Researcher: The target is an SH3 domain-containing protein from Anaerococcus, possibly just one domain of it: MILSSCQKEDDYQPQEITIHENQKEEKSDDSLQIDGLYEVTDDADIYADMDEETAFDKLEKGSFVKIEGESENGFVRVELDGDSFYIKTKYLKEI

The starting binder is a nanobody, numbered sequentially along its chain: DVQLVESGGGLVQPGGSLRLSCAASESIMSRRVMAWYRQGPGEQRELVAVISRGGRTFYADSVKGRFTISRDNAKNMVYLLMSNLRPEDTAVYYCNRLNGPPWGQGTQVTVSS

Backbone model:
Amino acid sequence: MILSSCQKEDDYQPQEITIHENQKEEKSDDSLQIDGLYEVTDDADIYADMDEETAFDKLEKGSFVKIEGESENGFVRVELDGDSFYIKTKYLKEI
Amino acid sequence: DVQLVESGGGLVQPGGSLRLSCAASESIMSRRVMAWYRQGPGEQRELVAVISRGGRTFYADSVKGRFTISRDNAKNMVYLLMSNLRPEDTAVYYCNRLNGPPWGQGTQVTVSS
């Protein structure tokens, strides 16, 4: 269960001395969890699409967003108060 | 669910102007990021303009300087004022929440001399 059960949650996932393997895409902050709540770590542009030329507004540091999809090319779709748009994943940290 | 009805399209000569309207059937659009998209013959739908909740805007390069998106939150309306129209602006134009379904019927704009 839980695959190794209990270990699963702590395996290599952000714990201390590393023990794991985990799967997940990349180095930045571990995998983003769909429907998970994340905090914006610095003022960041938000985009209409996965394209830097589509920036249309900004979110302030400290805003909270919910992840709606998988990240791709450093962008991820998120939701805030009923609106959906893209932000660079490097500005998100898990709460 | 919100129904969005686009209107205002028509046939116009190059250099002309049109104003498209997007009426929401019921919900308050004042808290939504709204966008106009268009799809020309044989092409994929593309983003044209976005207006944020606070009124900041984005325009695709192909229409920047010629199109203006705006909204009237009291009437639940979003508009696209199109000026200096060109044949390549011919398309069905759709209004929607940014990145959200569903799509309405759209309104046809045809620019032809």
């Amino acid at each position: 269960m839980i695959l190794s059960s209990c270990q699963k949650e702590d395996d290599y996932q952000p714990q201390e001395i590393t023990i794991h393997e985990n799967q997940k895409e990349e180095k930045s902050d571990d995998s983003l969890q769909i429907d998970g709540l994340y905090e914006v770590t610095d003022d960041a542009d938000i985009y209409a699409d996965m394209d830097e030329e589509t920036a249309f507004d900004k979110l302030e540091k400290g805003s909270f967003v919910k992840i709606e999809g998988e990240s791709e090319n450093g962008f991820v779709r998120v939701e805030l108060d009923g609106d959906s748009f893209y932000i660079k994943t490097k500005y998100l940290k898990e709460i | 669910d919100v129904q969005l009805v686009e209107s205002g399209g028509g046939l116009v000569q190059p250099g002309g102007s049109l104003r498209l309207s997007c009426a929401a059937s019921e919900s308050i659009m004042s808290r939504r990021v709204m966008a106009w998209y268009r799809q020309g013959p044989g092409e994929q739908r593309e983003l044209v303009a976005v207006i944020s909740r606070g009124g900041r805007t984005f325009y695709a390069d192909s229409v920047k300087g010629r199109f203006t998106i705006s909204r009237d939150n009291a009437k639940n309306m979003v508009y696209l004022l199109m000026s200096n129209l060109r044949p390549e602006d011919t398309a069905v134009y759709y209004c929607n929440r940014l990145n959200g379904p569903p799509w309405g019927q759209g309104t046809q704009v045809t620019v032809s001399s």

How does it sit?

Modeller: These structures and outcomes are all computed, so experiments might show something different. The binder's Val33, Val50, Ser52, Phe58 and Leu98 gather around the target's Phe56, on a strand. Nearby, the binder's Arg53 forms salt bridges with target Asp81 and Asp83, and its Arg56 with target Asp57.

Researcher: Besides those salt bridges, Arg53 in CDR2 hydrogen-bonds to the target's backbone at Leu80 and Asp81. What's Arg53Lys likely to do to binding?

Modeller: Likely diminish it, and the variant has no reliable pose. Lysine keeps the charge, but probably cannot reach as many partners at once as arginine's broad guanidinium group.

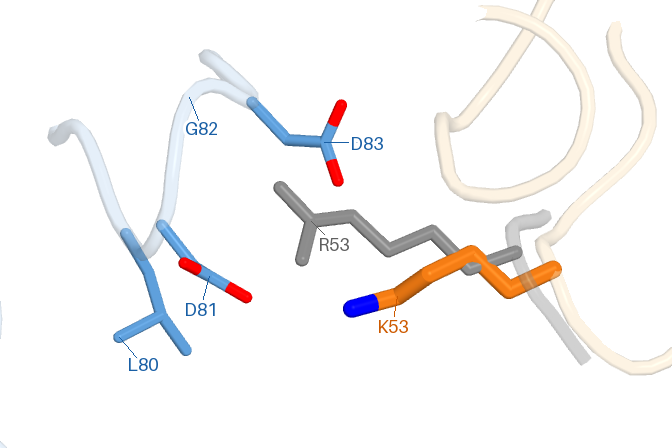
Arg53Lys near target Leu80, Asp81 and Asp83, with the old side chain gray, the new one orange and target residues blue. Throughout, dashed lines are the polar contacts of just the one model drawn; some don't hold up in repeat predictions, and the text doesn't count them.

Researcher: Arg32 in CDR1 rests against target Gly82. Is Arg32His something I'd regret ordering, binding-wise?

Modeller: Probably; predicted binding gets much worse in this sequence, and the placement becomes uncertain. The modest contact with Gly82 doesn't explain so large a drop.

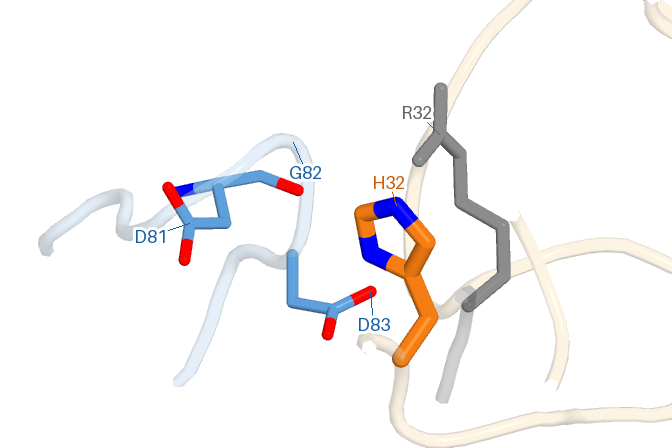
Arg32His beside target Asp81, Gly82 and Asp83.

Researcher: Val33 in CDR1 touches target Phe56 and Asp83, and its backbone hydrogen-bonds to Asp83. Is the effect of Val33Arg on affinity positive, negative, or null?

Modeller: Strongly negative in the prediction, with no trustworthy pose. Despite the acids nearby, a long, charged side chain probably fits poorly in this spot against Phe56.

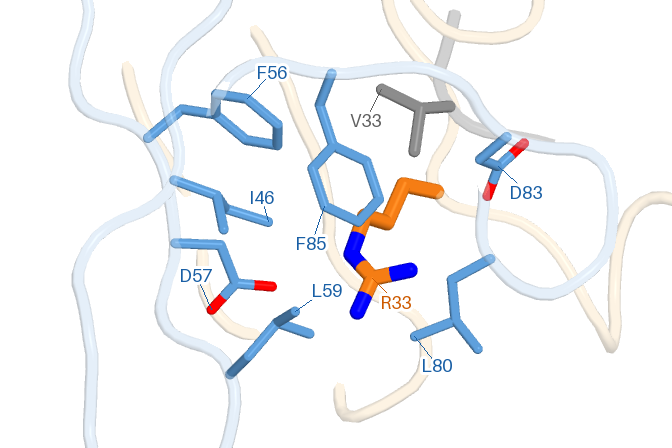
Val33Arg with target Phe56, Asp83 and Phe85.

Researcher: Ser52 in CDR2 lies against target Phe56 and hydrogen-bonds to Asp57; Leu98 in CDR3 contacts target Ala48 and Phe56. Would you expect Ser52Asn+Leu98Met to help this binder engage the target?

Modeller: No, it should hinder engagement badly, and no clear pose emerges. Asparagine may crowd the serine's site, or flexible methionine may pack less neatly; either could be responsible.

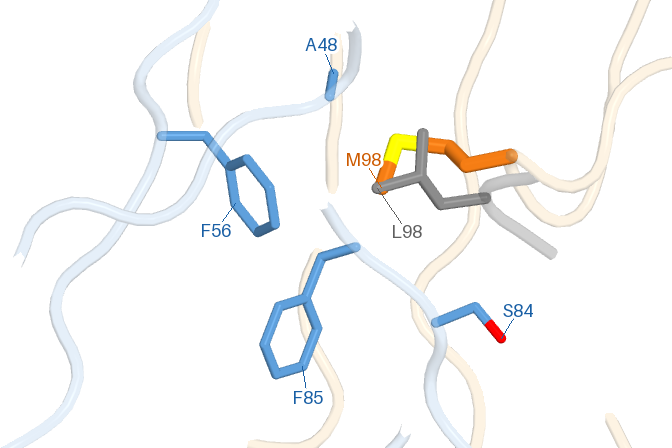
Leu98Met near target Ala48, Phe56 and Phe85.

Researcher: Threonine keeps the hydroxyl that Ser52 can offer target Asp57. What's Ser52Thr likely to do to binding?

Modeller: Likely diminish it sharply, again without a dependable pose. An extra methyl group is the only difference, which suggests little spare room beside target Phe56 and Asp57.

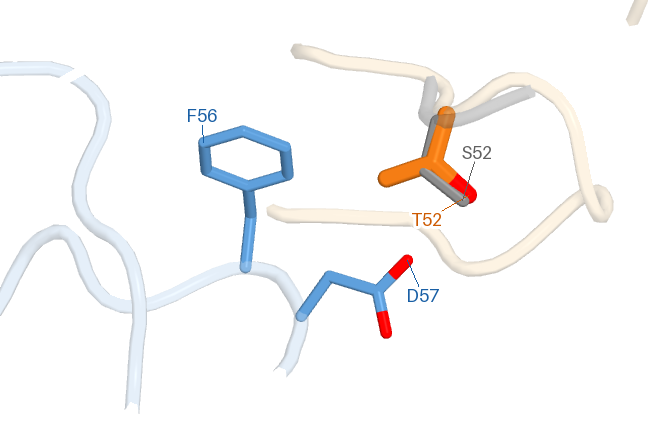
Ser52Thr, overlaid on the earlier design's pose, beside target Phe56 and Asp57.

Researcher: Arg31 in CDR1 only grazes target Asp83, while Phe58 in CDR2 leans on target Thr54 and Phe56. Would I regret ordering Arg31Lys+Phe58Leu?

Modeller: Probably; predicted binding gets worse. The binder's Lys31 makes no lasting contact, and its Leu58 keeps the phenylalanine's partners. Leucine may cover them less well than a ring, though the lysine could share the blame.

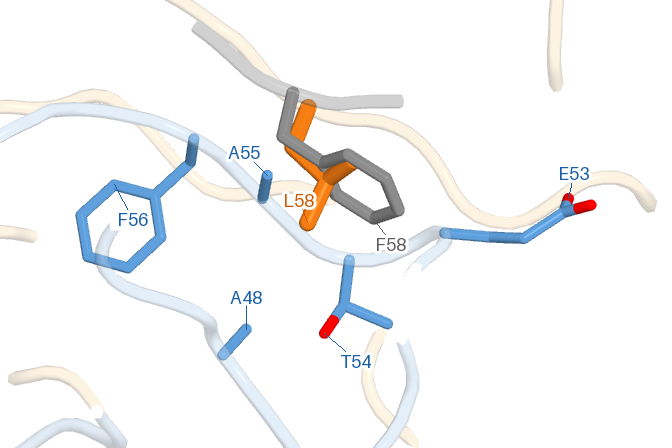
Phe58Leu near target Thr54, Ala55 and Phe56.

Researcher: Val33 sits against target Phe56 and Asp83, and Gly54 in CDR2 has no persistent contact. Is the effect of Val33Ile+Gly54Arg on affinity positive, negative, or null?

Modeller: Positive, as modelled, so this becomes the parent sequence. The binder's Ile33 keeps valine's contacts and also reaches target Phe85, while its Arg54 forms a salt bridge with target Asp57. Binder Arg56 loses its own bridge to Asp57, and binder Asn99 its hydrogen bond to target Ala48. Fuller hydrophobic packing and the new charge pair may both contribute.

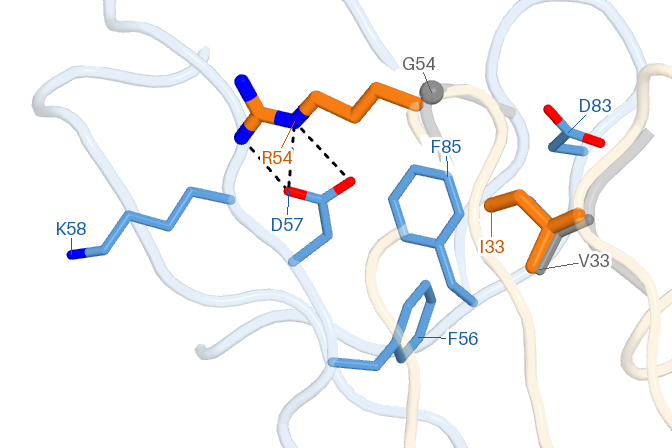
Val33Ile+Gly54Arg with target Phe56, Asp57, Asp83 and Phe85.

Researcher: In this parent, Arg32 touches target Gly82 and Asp83 and hydrogen-bonds to the backbone of Asp81. Would you expect Arg32Tyr to help engagement?

Modeller: No, it should hinder it. Tyrosine retains only the contact with Gly82, so the likely cost is leaving this acidic turn of the target without a hydrogen bond from the side chain.

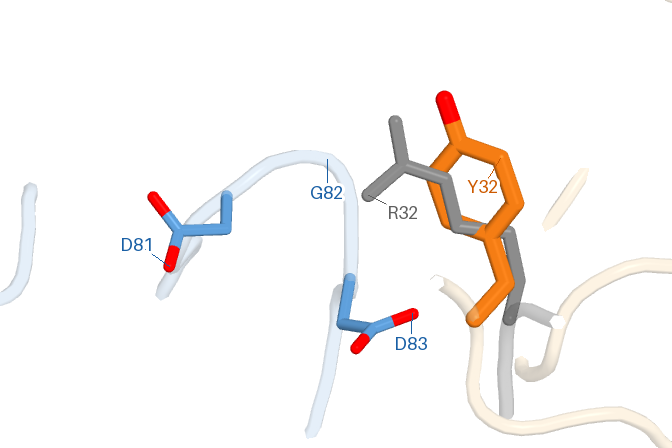
Arg32Tyr beside target Asp81, Gly82 and Asp83.

Researcher: Ile33 contacts target Phe56, Asp83 and Phe85, and Arg54 pairs with target Asp57. What's Ile33Leu+Arg54Gln likely to do to binding?

Modeller: Likely diminish it greatly, with no convincing pose. Glutamine cannot form the salt bridge, and leucine branches farther from the backbone than isoleucine or valine. Their effects can't be separated here.

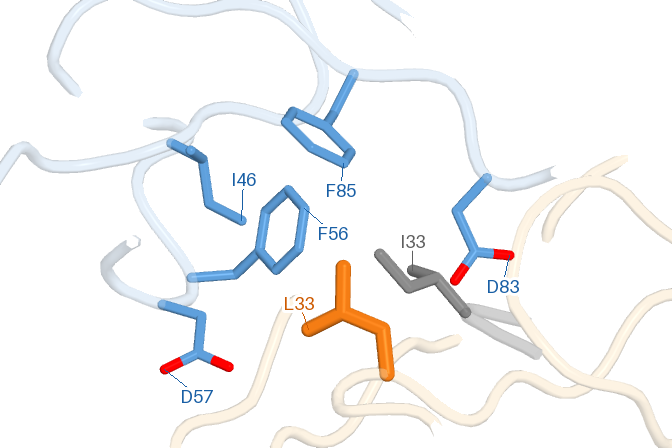
Ile33Leu with target Phe56, Asp83 and Phe85.

Researcher: Phe58 still lies on target Thr54 and Phe56, and Arg97 in CDR3 hydrogen-bonds to the backbone of target Gly82. Is Phe58Asp+Arg97His an order I'd regret?

Modeller: Probably; predicted binding is far worse and the pose unresolved. Aspartate replaces a ring with negative charge near target Glu53, and histidine may be too short to reach Gly82. Either could hurt.

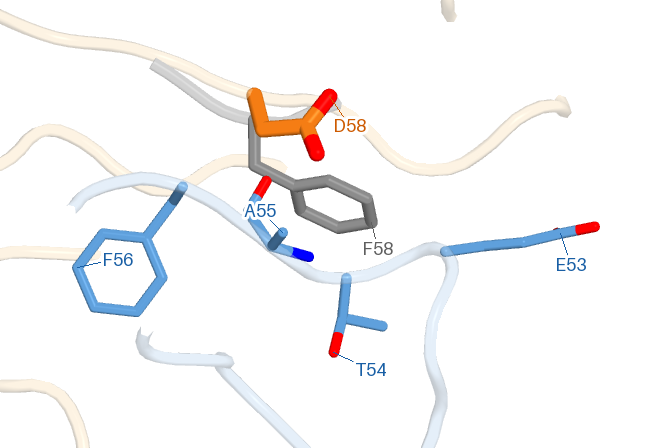
Phe58Asp, overlaid on the earlier design's pose, near target Glu53, Thr54 and Phe56.

Researcher: Arg53 now bonds to the backbone of target Asp81 and pairs with Asp83, while Arg97 reaches target Gly82. Is the effect of Arg53Tyr+Arg97Lys positive, negative, or null?

Modeller: Strongly negative for predicted affinity, with no settled pose. Both guanidinium groups facing that acidic turn disappear. This fits the earlier hint that binder position 53 favors arginine, but Lys97 may matter too.

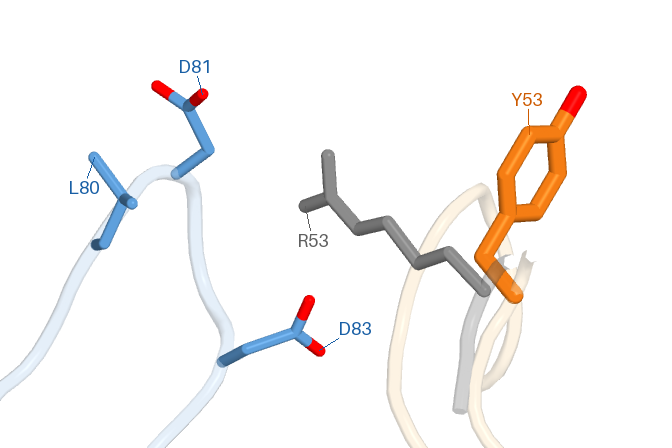
Arg53Tyr, overlaid on the earlier design's pose, near target Leu80, Asp81 and Asp83.

Researcher: Asn99 in CDR3 brushes target Ala48, Arg77 and the strand from Ser84 to Tyr86; Phe58 meets target Thr54 and Phe56. Would you expect Phe58Leu+Asn99Asp to help?

Modeller: No, it should hinder engagement. The binder's Asp99 gains a salt bridge with target Arg77 and its Leu58 keeps the same partners, but its Arg32 loses the hydrogen bond to target Asp81. Both variants with Leu58 fall behind, casting suspicion on leucine without isolating it.

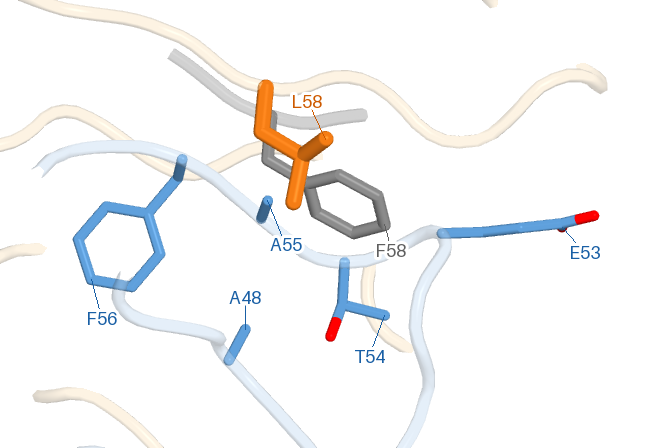
Phe58Leu near target Glu53, Thr54 and Phe56.

Researcher: Phe58 and Leu98 both touch target Phe56, and they meet target Thr54 and Ala48 respectively. What's Phe58Ile+Leu98His likely to do to binding?

Modeller: Likely diminish it severely, and the binder can't be placed with confidence. Losing a ring on one side and adding polarity on the other probably disrupts the packing around Phe56.

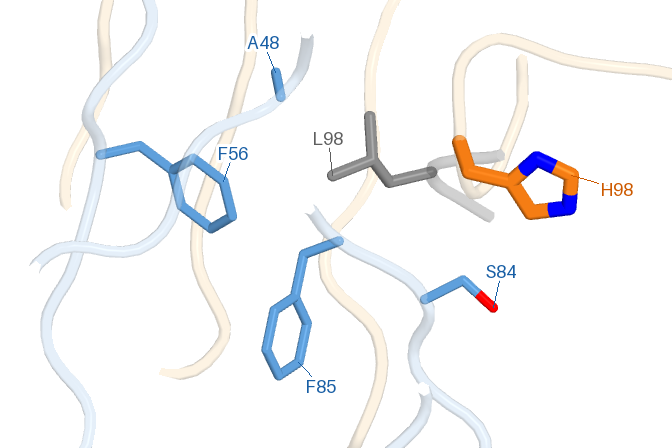
Leu98His near target Ala48, Phe56 and Phe85.

Researcher: Arg56 in CDR2 now just rests on target Asp57, and Phe58 on target Thr54 and Phe56. Would I regret ordering Arg56Gly+Phe58Tyr?

Modeller: No, it is predicted to improve binding, and it becomes the parent sequence. The binder's Gly56 hardly touches the target, while its Tyr58 lies against target Glu53 and Thr54. Binder Arg54 adds a salt bridge with target Glu60 and a hydrogen bond to the backbone of target Lys58. Removing a neighboring arginine may free Arg54 to settle there, though tyrosine could also contribute.

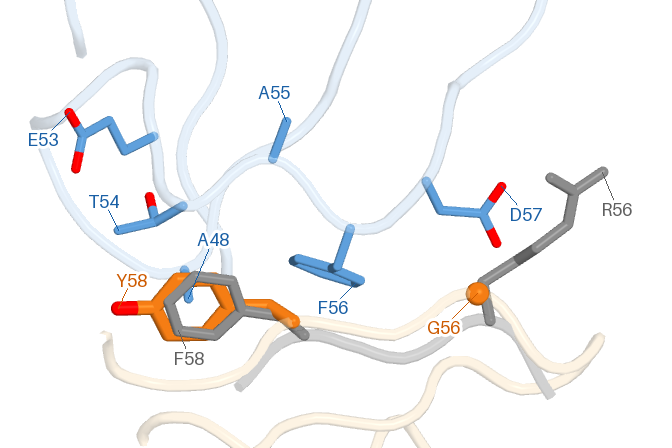
Arg56Gly+Phe58Tyr with target Glu53, Thr54, Phe56 and Asp57.

Researcher: With Tyr58 against target Glu53 and Thr54, is the effect of Tyr58Asn positive, negative, or null?

Modeller: Negative for modelled affinity. Asparagine hydrogen-bonds to the target's backbone at Glu53 and Ala55 and touches Thr54, Ala55 and Phe56, but binder Arg54 loses its bridge to target Glu60. The new hydrogen bonds apparently don't make up for the lost ring and charge pair.

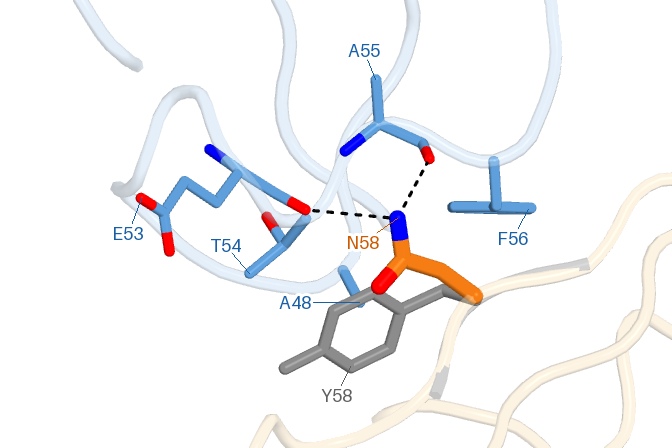
Tyr58Asn near target Glu53, Thr54, Ala55 and Phe56.

Researcher: In the current parent, Arg32 touches target Gly82 and hydrogen-bonds to the backbone of Asp81. Would you expect Arg32His to help engagement here?

Modeller: Yes, it should help, and it is carried forward. Histidine lies against target Gly82 and Asp83 and hydrogen-bonds to Asp83. The same substitution fared very badly in the starting design, so the intervening changes presumably let this shorter side chain find a partner. The contacts don't reveal which change matters.

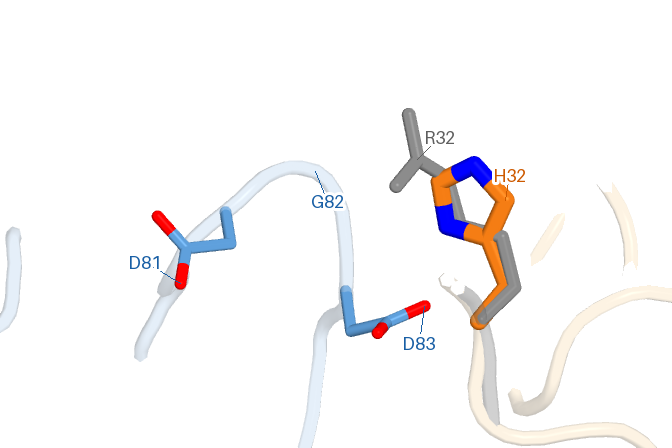
Arg32His with target Asp81, Gly82 and Asp83.

Researcher: Which design comes out best overall?

Modeller: That variant, carrying Arg32His+Val33Ile+Gly54Arg+Arg56Gly+Phe58Tyr. It has a confidently modelled interface and is predicted to bind far better than the start: DVQLVESGGGLVQPGGSLRLSCAASESIMSRHIMAWYRQGPGEQRELVAVISRRGGTYYADSVKGRFTISRDNAKNMVYLLMSNLRPEDTAVYYCNRLNGPPWGQGTQVTVSS

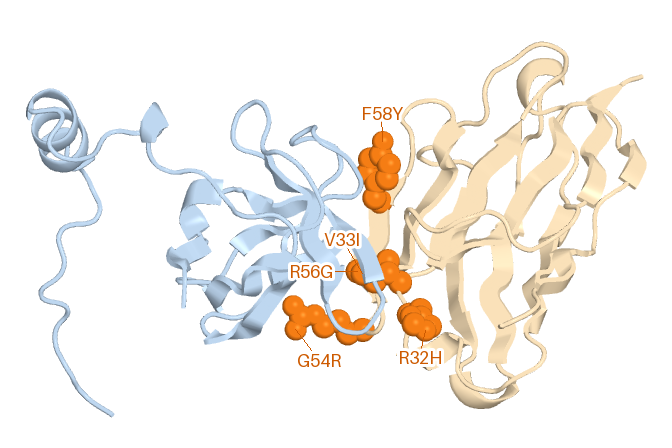
The whole final complex, with the target pale blue, the binder pale orange and side chains that differ from the start as orange spheres.

Researcher: So what does this target want from a binder?

Modeller: The predictions favor close packing around target Phe56, flanked by partners for the target's acids. The binder supplies that packing through Ile33, which also reaches target Phe85, along with Val50, Leu98 and an aromatic ring at 58. Its small Ser52 hydrogen-bonds to target Asp57.

On one flank, binder Arg54 pairs with target Asp57 and Glu60, and arginine at binder position 56 appears dispensable. On the other, binder Arg53 pairs with target Asp81, Arg97 bonds to the backbone of target Gly82, and His32 to target Asp83, although histidine is favored only in the later background.

The predictions argue against arginine at binder position 33, extra bulk at 52, tyrosine at 32, and replacing Arg53 or the ring at 58. Changes to Arg97 and Leu98 also look risky, though they appear only alongside other substitutions. An added salt bridge or hydrogen bond is not enough in itself when existing packing or contacts are given up.